Walking through a nanobody interface on a fungal carrier domain

The target is the carrier domain of the nonribosomal peptide synthetase AgiA from Aspergillus flavus. Such domains ferry building blocks and growing peptides between the enzyme's active sites. The binder is a nanobody, a single antibody domain of 115 residues. No laboratory binding data inform what follows: structures and outcomes alike are computed predictions.

Target sequence: LPESPAERLLVATCANILGTTLHAVSMDSTFIALGGNSLLAMRLLAALRQEGMNCSLRDLLTPMTLGDVARAMSPSS
Starting nanobody sequence: QVQLQESGGGLVQAGGSLRLSCAASGSISSTAIYTWYRQAPGKQREWVATMDYDGDTVYASSVEGRFTLSRDNAKNTVYLQMNSLKPEDTAVYYCNLGQRGRQYWGQGTQVTVSS

Backbone model:
């Protein structure tokens, strides 16, 4: 379960973009394993930036867990 | 193809309550995901809460314990019950529906919490 503000935002936004349940968006999953692709990754990044958070496109498209992605996210300047 | 209409905003004193509604019409998927966002003037849009199609919810920490999502599937309507309102909750609240990789937005409803 997501604990941090970054994890909560990531789970909610992924579920919204991917059209899946909050349960399915596990911090141990990768974005790709959840059905993500480069187009959906770009949409996710745009949504996160609107919330004041940066995320790397590369982090989303590699076998990096969503928990690790959340830890790597940083506030937008 | 999908339209969202928010309602229920208004002026309320701190400590008060409001219930926002988001009525969805058009081609609504059984896997639609509803999200509330809010935006105060001059600030970044802030995620508030999300409800998935199984009815599970997640809230921003700033509102957890005070705001509650619920839904009426027969009316394709999601509600945001906002209790113990604070001046910091003042914003335009937007409903968002995500389905099949697309997002749909309502026009927003103003919530103003006076001290």
């Amino acid at each position: 379960l997501p604990e941090s503000p970054a994890e909560r935002l990531l789970v909610a936004t992924c579920a919204n973009i991917l059209g899946t349940t909050l349960h399915a968006v596990s911090m141990d999953s990768t974005f790709i394993a959840l059905g993500g692709n480069s187009l959906l990754a770009m949409r996710l990044l745009a949504a996160l930036r609107q919330e004041g958070m940066n995320c790397s496109l590369r982090d989303l498209l590699t076998p990096m867990t969503l928990g690790d992605v959340a830890r790597a996210m940083s506030p937008s300047s | 193809q999908v339209q969202l209409q928010e309602s229920g905003g208004g002026l309320v004193q701190a400590g008060g309550s409001l219930r926002l509604s988001c009525a969805a019409s058009g081609s609504i998927s059984s896997t639609a995901i509803y999200t509330w966002y809010r935006q105060a003037p001059g600030k970044q849009r802030e995620w508030v809460a999300t409800m998935d199609y199984d009815g599970d919810t997640v809230y921003a920490s700033s509102v957890e314990g005070r705001f509650t999502l619920s839904r009426d599937n027969a009316k394709n309507t999601v509600y945001l019950q906002m209790n113990s309102l604070k001046p910091e909750d003042t914003a335009v609240y937007y409903c968002n529906l995500g389905q099949r990789g697309r997002q749909y937005w309502g026009q927003g409803t103003q919530v103003t919490v006076s001290s």

Numbering simply counts along each chain, without an antibody scheme. The site is mostly helical. One target helix offers Arg8, Leu9, Ala12, Ala15 and Asn16; a loop through Gly19, Thr20 and Thr21 leads to Leu22 and His23; Arg43 and the stretch from Arg49 to Gly52 form another edge.

In the starting model, the binder's Ile33 packs against the target's Ala15, Asn16 and Gly19, while its Thr35, Asn96 and Gln103 hydrogen bond to Asn16. In CDR2, Asp52, Tyr53 and Asp54 cover the threonine loop, and Val58 packs on Arg8 and Leu22. On the framework, Trp47 packs on Arg8, Leu9 and Ala12, and Glu64 forms a salt bridge with Arg8. Each mutant below is compared with the working design, meaning the best so far.

The first mutant is Ile33→Tyr + Thr35→Asn, both in CDR1. Compared with the working design, it is predicted to reduce affinity for the target by a large margin, so the start stays in place. Ile33 sits against Ala15, Asn16 and Gly19, and Thr35 hydrogen bonds to Asn16. The mutant's modelled pose is too uncertain to say what replaces these contacts. Tyrosine is larger than isoleucine and carries a hydroxyl, so it may fit this packed spot poorly.

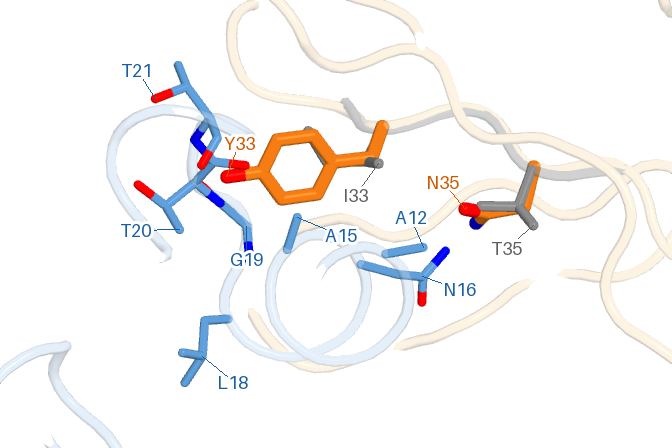
Binder substitutions Ile33→Tyr and Thr35→Asn, laid onto the earlier pose, with old side chains gray, new ones orange and target residues including Ala15, Asn16 and Gly19 blue. Each close-up shows one of several predicted models, with close polar atoms joined by dashes; only those that persist from model to model count as bonds in the text.

Next comes Gly98→Ser + Gln103→Arg in CDR3. The complex between the target and this mutant is predicted to bind much more tightly than the working design, and both substitutions are carried forward. Gly98 only grazes the target's Asn16; Ser98 packs on it, and its side chain hydrogen bonds to the Asn16 backbone. Arg103 keeps the hydrogen bond to Asn16 and the packing on Ile17 that Gln103 had. The new serine contact probably helps, though the pair was tried together.

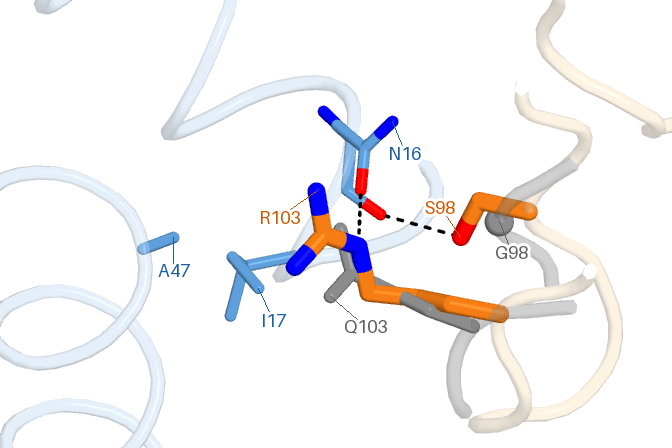
Binder substitutions Gly98→Ser and Gln103→Arg near the target's Asn16, Ile17 and Ala47.

The third mutant, Tyr53→Ser + Tyr59→Ser, changes two CDR2 tyrosines. It is predicted to engage the target less strongly than the working design does, and is set aside. Tyr53 packs on the target's Thr20 and Thr21, whereas Ser53 merely brushes Thr21. Position 59 keeps its hydrogen bond to Arg8, because the binder's backbone makes it. Ile33 also loses its packing on Ala15, Gly19 and Thr20. Serine is likely too small to replace the tyrosine's surface at position 53.

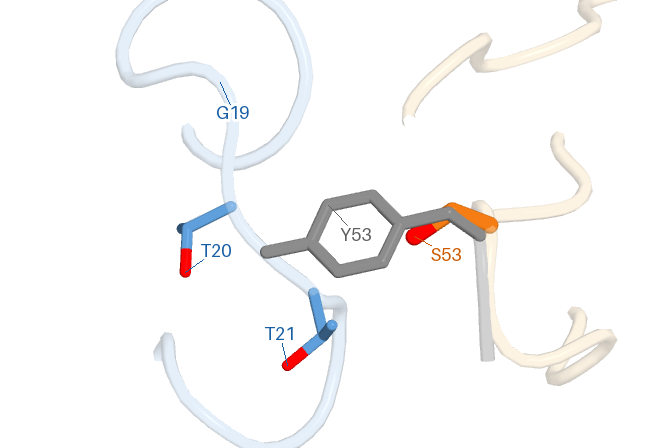
Binder substitution Tyr53→Ser beside the target's Gly19, Thr20 and Thr21.

Gly101→Leu + Arg102→Asp returns to CDR3. Compared with the working design, this mutant is predicted to enhance affinity for the target, and it becomes the new working design. Gly101 had been in only marginal contact with the target's Arg43; Leu101 hydrogen bonds to it through the binder's own backbone. Position 102 has no steady target contact before or after, and Ile33 gives up Ala15. These contacts explain the gain only in part.

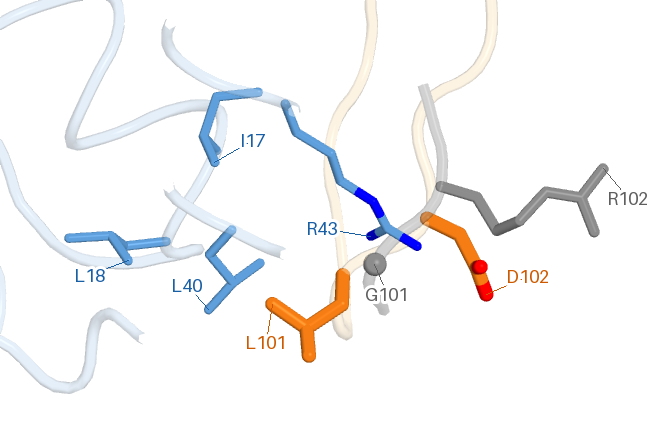
Binder substitutions Gly101→Leu and Arg102→Asp near the target's Ile17, Leu18, Leu40 and Arg43.

Ile33→Leu + Asp52→Glu makes two conservative changes. The complex between the target and this mutant is predicted to bind far less tightly than the working design, which therefore stands. Ile33 packs on Gly19 and Thr20; Asp52 packs on Thr21 and Leu22, and its side chain hydrogen bonds to the Leu22 backbone. The mutant's contacts cannot be read with confidence. Glutamate keeps the negative charge but is longer, which may spoil the fit at position 52.

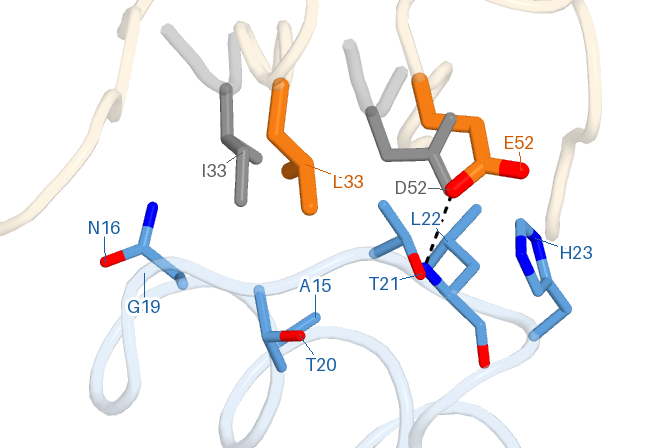
Binder substitutions Ile33→Leu and Asp52→Glu near the target's Gly19, Thr20, Thr21 and Leu22.

In Thr50→Leu + Asn96→His, one substitution lies in CDR2 and the other in CDR3. This mutant is predicted to engage the target much less strongly than the working design does, and it is not kept. Leu50 packs on Ala12 and Leu22, which Thr50 only skims. His96, however, loses the hydrogen bond that Asn96 makes to Asn16. Arg103 gains one to the Asn16 backbone, but framework Gln44 loses its side-chain hydrogen bonds to the backbones of Arg49 and Gln50. The added greasy contact apparently does not repay the lost polar ones.

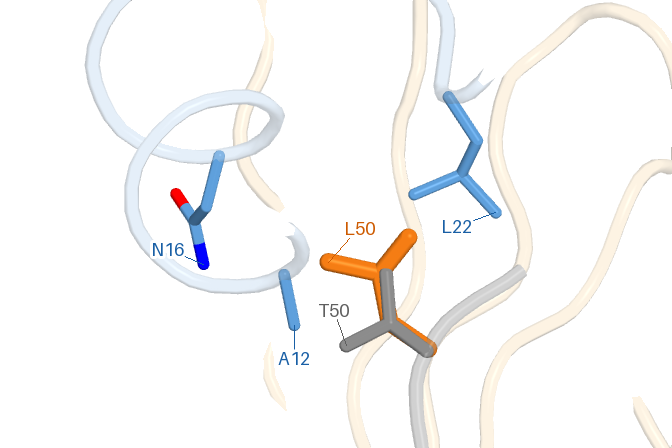
Binder substitution Thr50→Leu near the target's Ala12, Asn16 and Leu22.

Thr35→Tyr + Asp54→Gly follows. Compared with the working design, it is predicted to reduce affinity for the target greatly, so nothing changes. Thr35 hydrogen bonds to the target's Asn16, and Asp54 packs on Thr21. The new arrangement is not modelled reliably. Tyrosine is much bulkier than threonine, and glycine has no side chain to pack with, so either change could plausibly hurt.

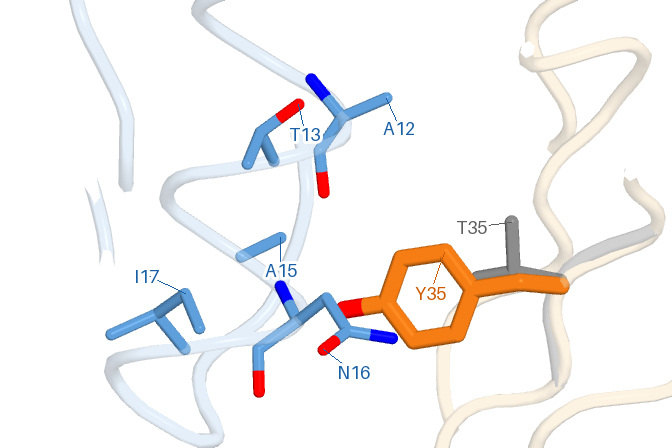
Binder substitution Thr35→Tyr, laid onto the earlier pose, near the target's Ala12, Ala15, Asn16 and Ile17.

The next mutant is Tyr53→Met + Arg103→Ile. The complex between the target and this mutant is predicted to bind less tightly than the working design, which is retained. Met53 still packs on Thr20 and Thr21. Ile103 only skims Asn16 and Ile17, where Arg103 had hydrogen bonded to the first and packed on the second. Thr35 also loses its hydrogen bond to Asn16. A purely hydrocarbon side chain at position 103 cannot hydrogen bond, a likely part of the cost.

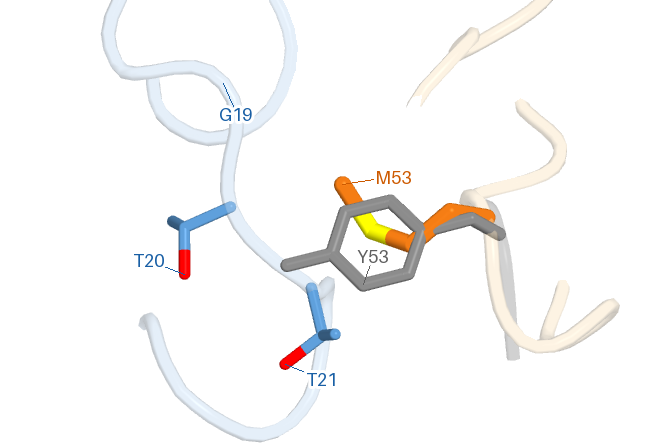
Binder substitution Tyr53→Met beside the target's Gly19, Thr20 and Thr21.

Asp52→Thr + Arg103→Leu touches both ends of the site. This mutant is predicted to engage the target far less strongly than the working design does, and it goes no further. Asp52 holds the Leu22 backbone, while Arg103 hydrogen bonds to Asn16. What the replacements do is unclear, as the model does not settle on a trustworthy pose. Threonine lacks aspartate's charge and leucine cannot hydrogen bond through its side chain, so polar contacts are probably lost.

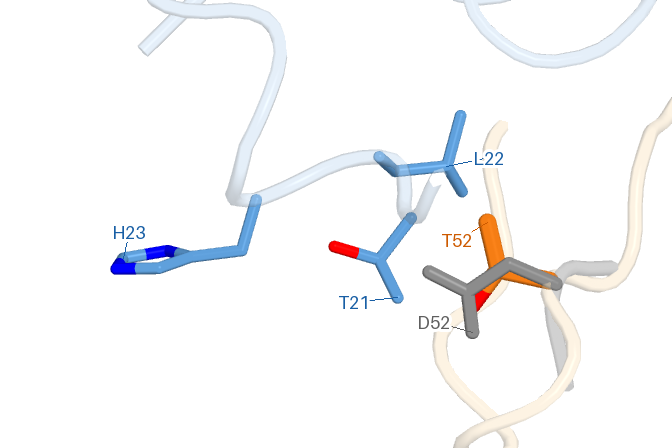
Binder substitution Asp52→Thr, laid onto the earlier pose, near the target's Thr21, Leu22 and His23.

Tyr53→Met + Asp54→Tyr alters neighbouring CDR2 residues. Compared with the working design, it is predicted to reduce affinity for the target by a wide margin, and is dropped. Locally little changes: Met53 still packs on Thr20 and Thr21, and Tyr54 on Thr21. The losses lie elsewhere, in Gln44's contacts with the Arg49 backbone and Glu51, and in Leu101's backbone hydrogen bond to Arg43. The local contacts do not explain so large a drop.

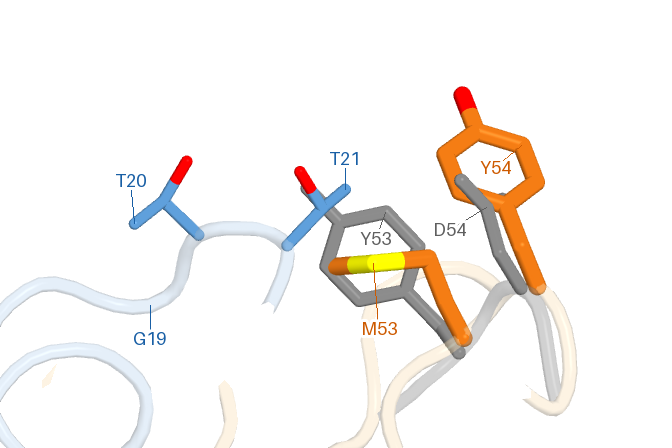
Binder substitutions Tyr53→Met and Asp54→Tyr beside the target's Gly19, Thr20 and Thr21.

Ser98→Thr + Leu101→Tyr revisits CDR3. The complex between the target and this mutant is predicted to bind much less tightly than the working design, which remains. Ser98 packs on Asn16 and hydrogen bonds to its backbone; Leu101 reaches Arg43 through its own backbone. The mutant's pose is too doubtful to compare. Threonine retains the hydroxyl but adds a methyl group, and tyrosine is bulkier than leucine, so crowding is a possible cause.

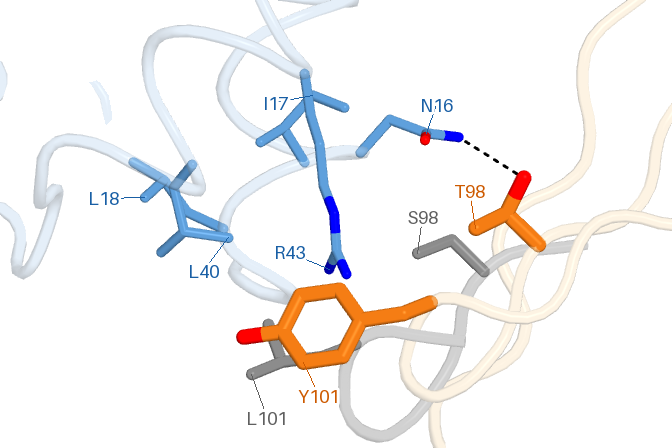
Binder substitutions Ser98→Thr and Leu101→Tyr near the target's Asn16, Ile17, Leu40 and Arg43.

Tyr53→Leu + Asp56→Ser is another CDR2 pair. This mutant is predicted to engage the target far less strongly than the working design does, and is not adopted. Tyr53 packs on the two threonines, while Asp56 lies at the edge, lightly touching Leu22 and His23. No dependable contacts emerge for the replacements. Leucine lacks tyrosine's aromatic ring and hydroxyl, which may matter at position 53.

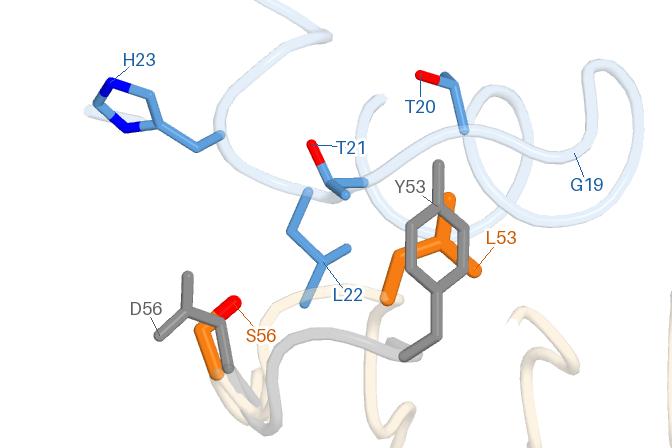
Binder substitutions Tyr53→Leu and Asp56→Ser, laid onto the earlier pose, near the target's Thr20, Thr21, Leu22 and His23.

Val58→Leu + Arg103→Gln comes next. Compared with the working design, it is predicted to enhance affinity for the target, and both substitutions are carried forward. Val58 packs on Arg8, Ala12 and Leu22; Leu58 gives up Ala12 but adds Pro2 and Val11. Gln103 keeps the hydrogen bond to Asn16 without the packing on Ile17, and Leu101 loses its hydrogen bond to Arg43. Leucine's larger greasy surface probably suits this patch, though its share of the gain is not isolated.

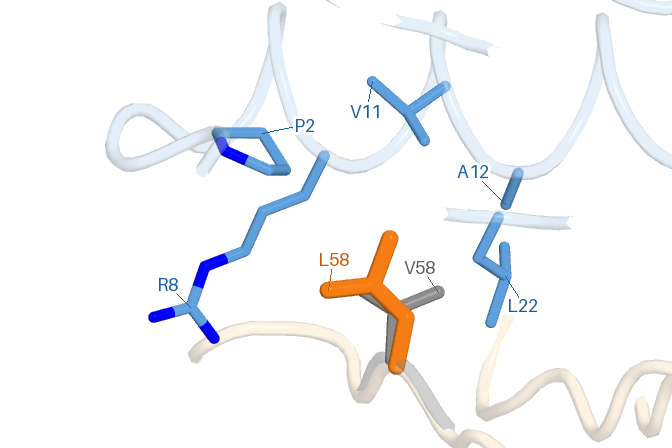
Binder substitution Val58→Leu near the target's Pro2, Arg8, Val11, Ala12 and Leu22.

Asp56→Ser + Asn96→Asp tests two polar positions. The complex between the target and this mutant is predicted to bind far less tightly than the working design, which is kept. Here Asp56 packs on and hydrogen bonds to His23, and Asn96 hydrogen bonds to Asn16. The mutant's own contacts remain uncertain. Aspartate replaces asparagine's neutral amide with a negative charge, which may suit Asn16 less well.

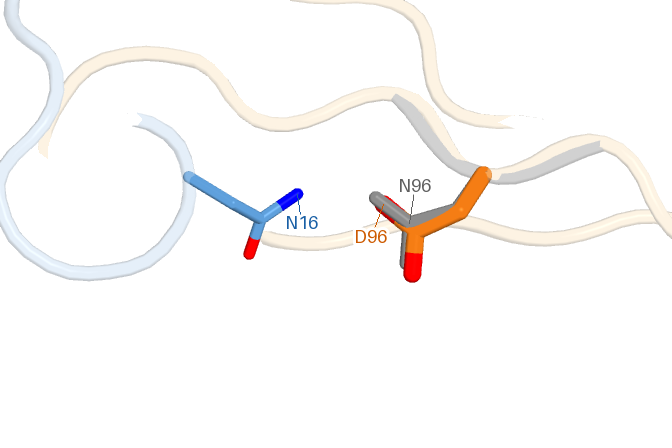
Binder substitution Asn96→Asp, laid onto the earlier pose, beside the target's Asn16.

Ile33→Val + Thr50→Gly trims two side chains. This mutant is predicted to engage the target much less strongly than the working design does, and it is discarded. Ile33 packs on Gly19 and Thr20, and Thr50 sits lightly against Ala12 and Leu22. The altered interface cannot be modelled confidently. Both replacements are smaller, so they may leave the surface less well filled.

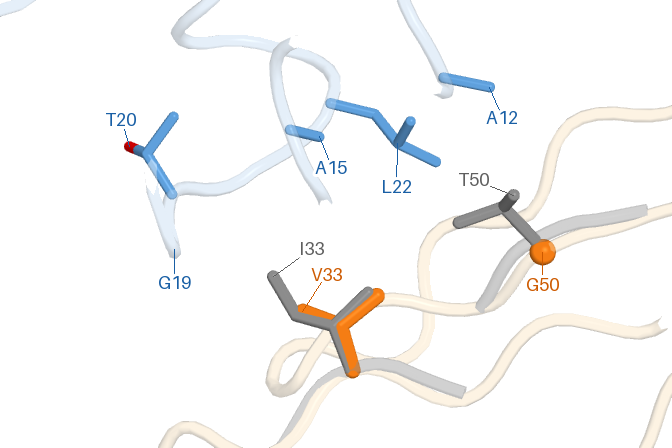
Binder substitutions Ile33→Val and Thr50→Gly, laid onto the earlier pose, near the target's Ala12, Gly19, Thr20 and Leu22.

Ile33→Phe + Ser98→Gly joins CDR1 to CDR3. Compared with the working design, it is predicted to reduce affinity for the target severely, and the working design stands. Phe33 shifts its packing from Gly19 and Thr20 to Ala15 and Asn16. Gly98 loses the serine's hydrogen bond to the Asn16 backbone, Asn96 loses its own to Asn16, and Arg45 no longer packs on Gln50 and Glu51. Losing polar contacts around Asn16 likely contributes.

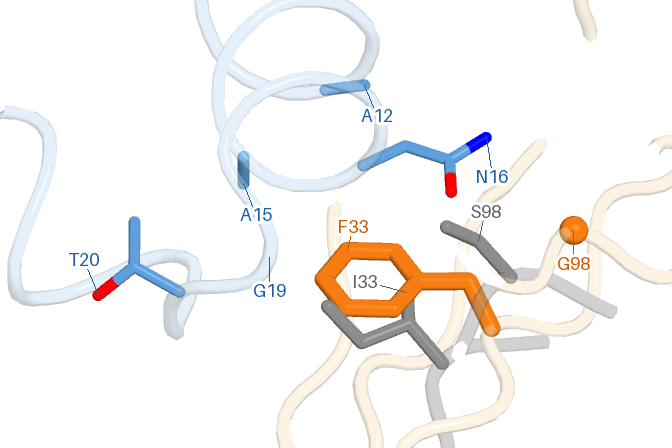
Binder substitutions Ile33→Phe and Ser98→Gly near the target's Ala15, Asn16, Gly19 and Thr20.

The overall best is therefore the mutant that brought in Leu58 and Gln103. It is predicted to bind far more tightly than the start, from which it differs by Val58→Leu, Gly98→Ser, Gly101→Leu and Arg102→Asp; position 103 is back to its original glutamine.

Final nanobody sequence: QVQLQESGGGLVQAGGSLRLSCAASGSISSTAIYTWYRQAPGKQREWVATMDYDGDTLYASSVEGRFTLSRDNAKNTVYLQMNSLKPEDTAVYYCNLSQRLDQYWGQGTQVTVSS

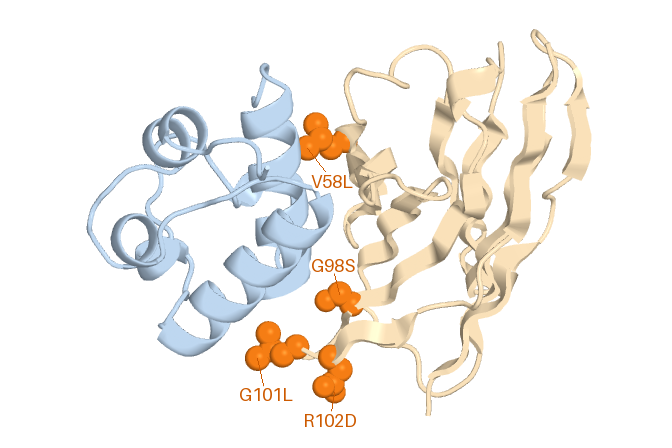
The whole final complex, with the target pale blue, the binder pale orange and the side chains that differ from the start shown as orange spheres.

What does this target want from a binder? The predictions favor small polar side chains facing the target's Asn16: asparagine at 96 and serine at 98. Position 103 does well with glutamine or arginine, while isoleucine and leucine appear only in weaker mutants. At the threonine loop, the favored set is isoleucine at 33, tyrosine at 53 and aspartate at 52 and 54, with Asp56 reaching His23. Every replacement tried at these five positions belongs to a mutant predicted to be weaker, but always alongside a second substitution, so no single residue is proven essential.

Leucine at 58 fits the greasy patch around Pro2, Val11 and Leu22. On the framework, Trp47 and Glu64 engage Arg8, while Gln44 and Arg45 hold the edge from Arg49 to Gly52; these were never varied, so their importance is inferred from contacts alone. Leucine at 101 and aspartate at 102 came with a gain that contacts only partly explain. The predictions advise against trading polar groups near Asn16 for greasy ones, and against assuming that a close relative, such as leucine for isoleucine at 33 or threonine for serine at 98, will be tolerated.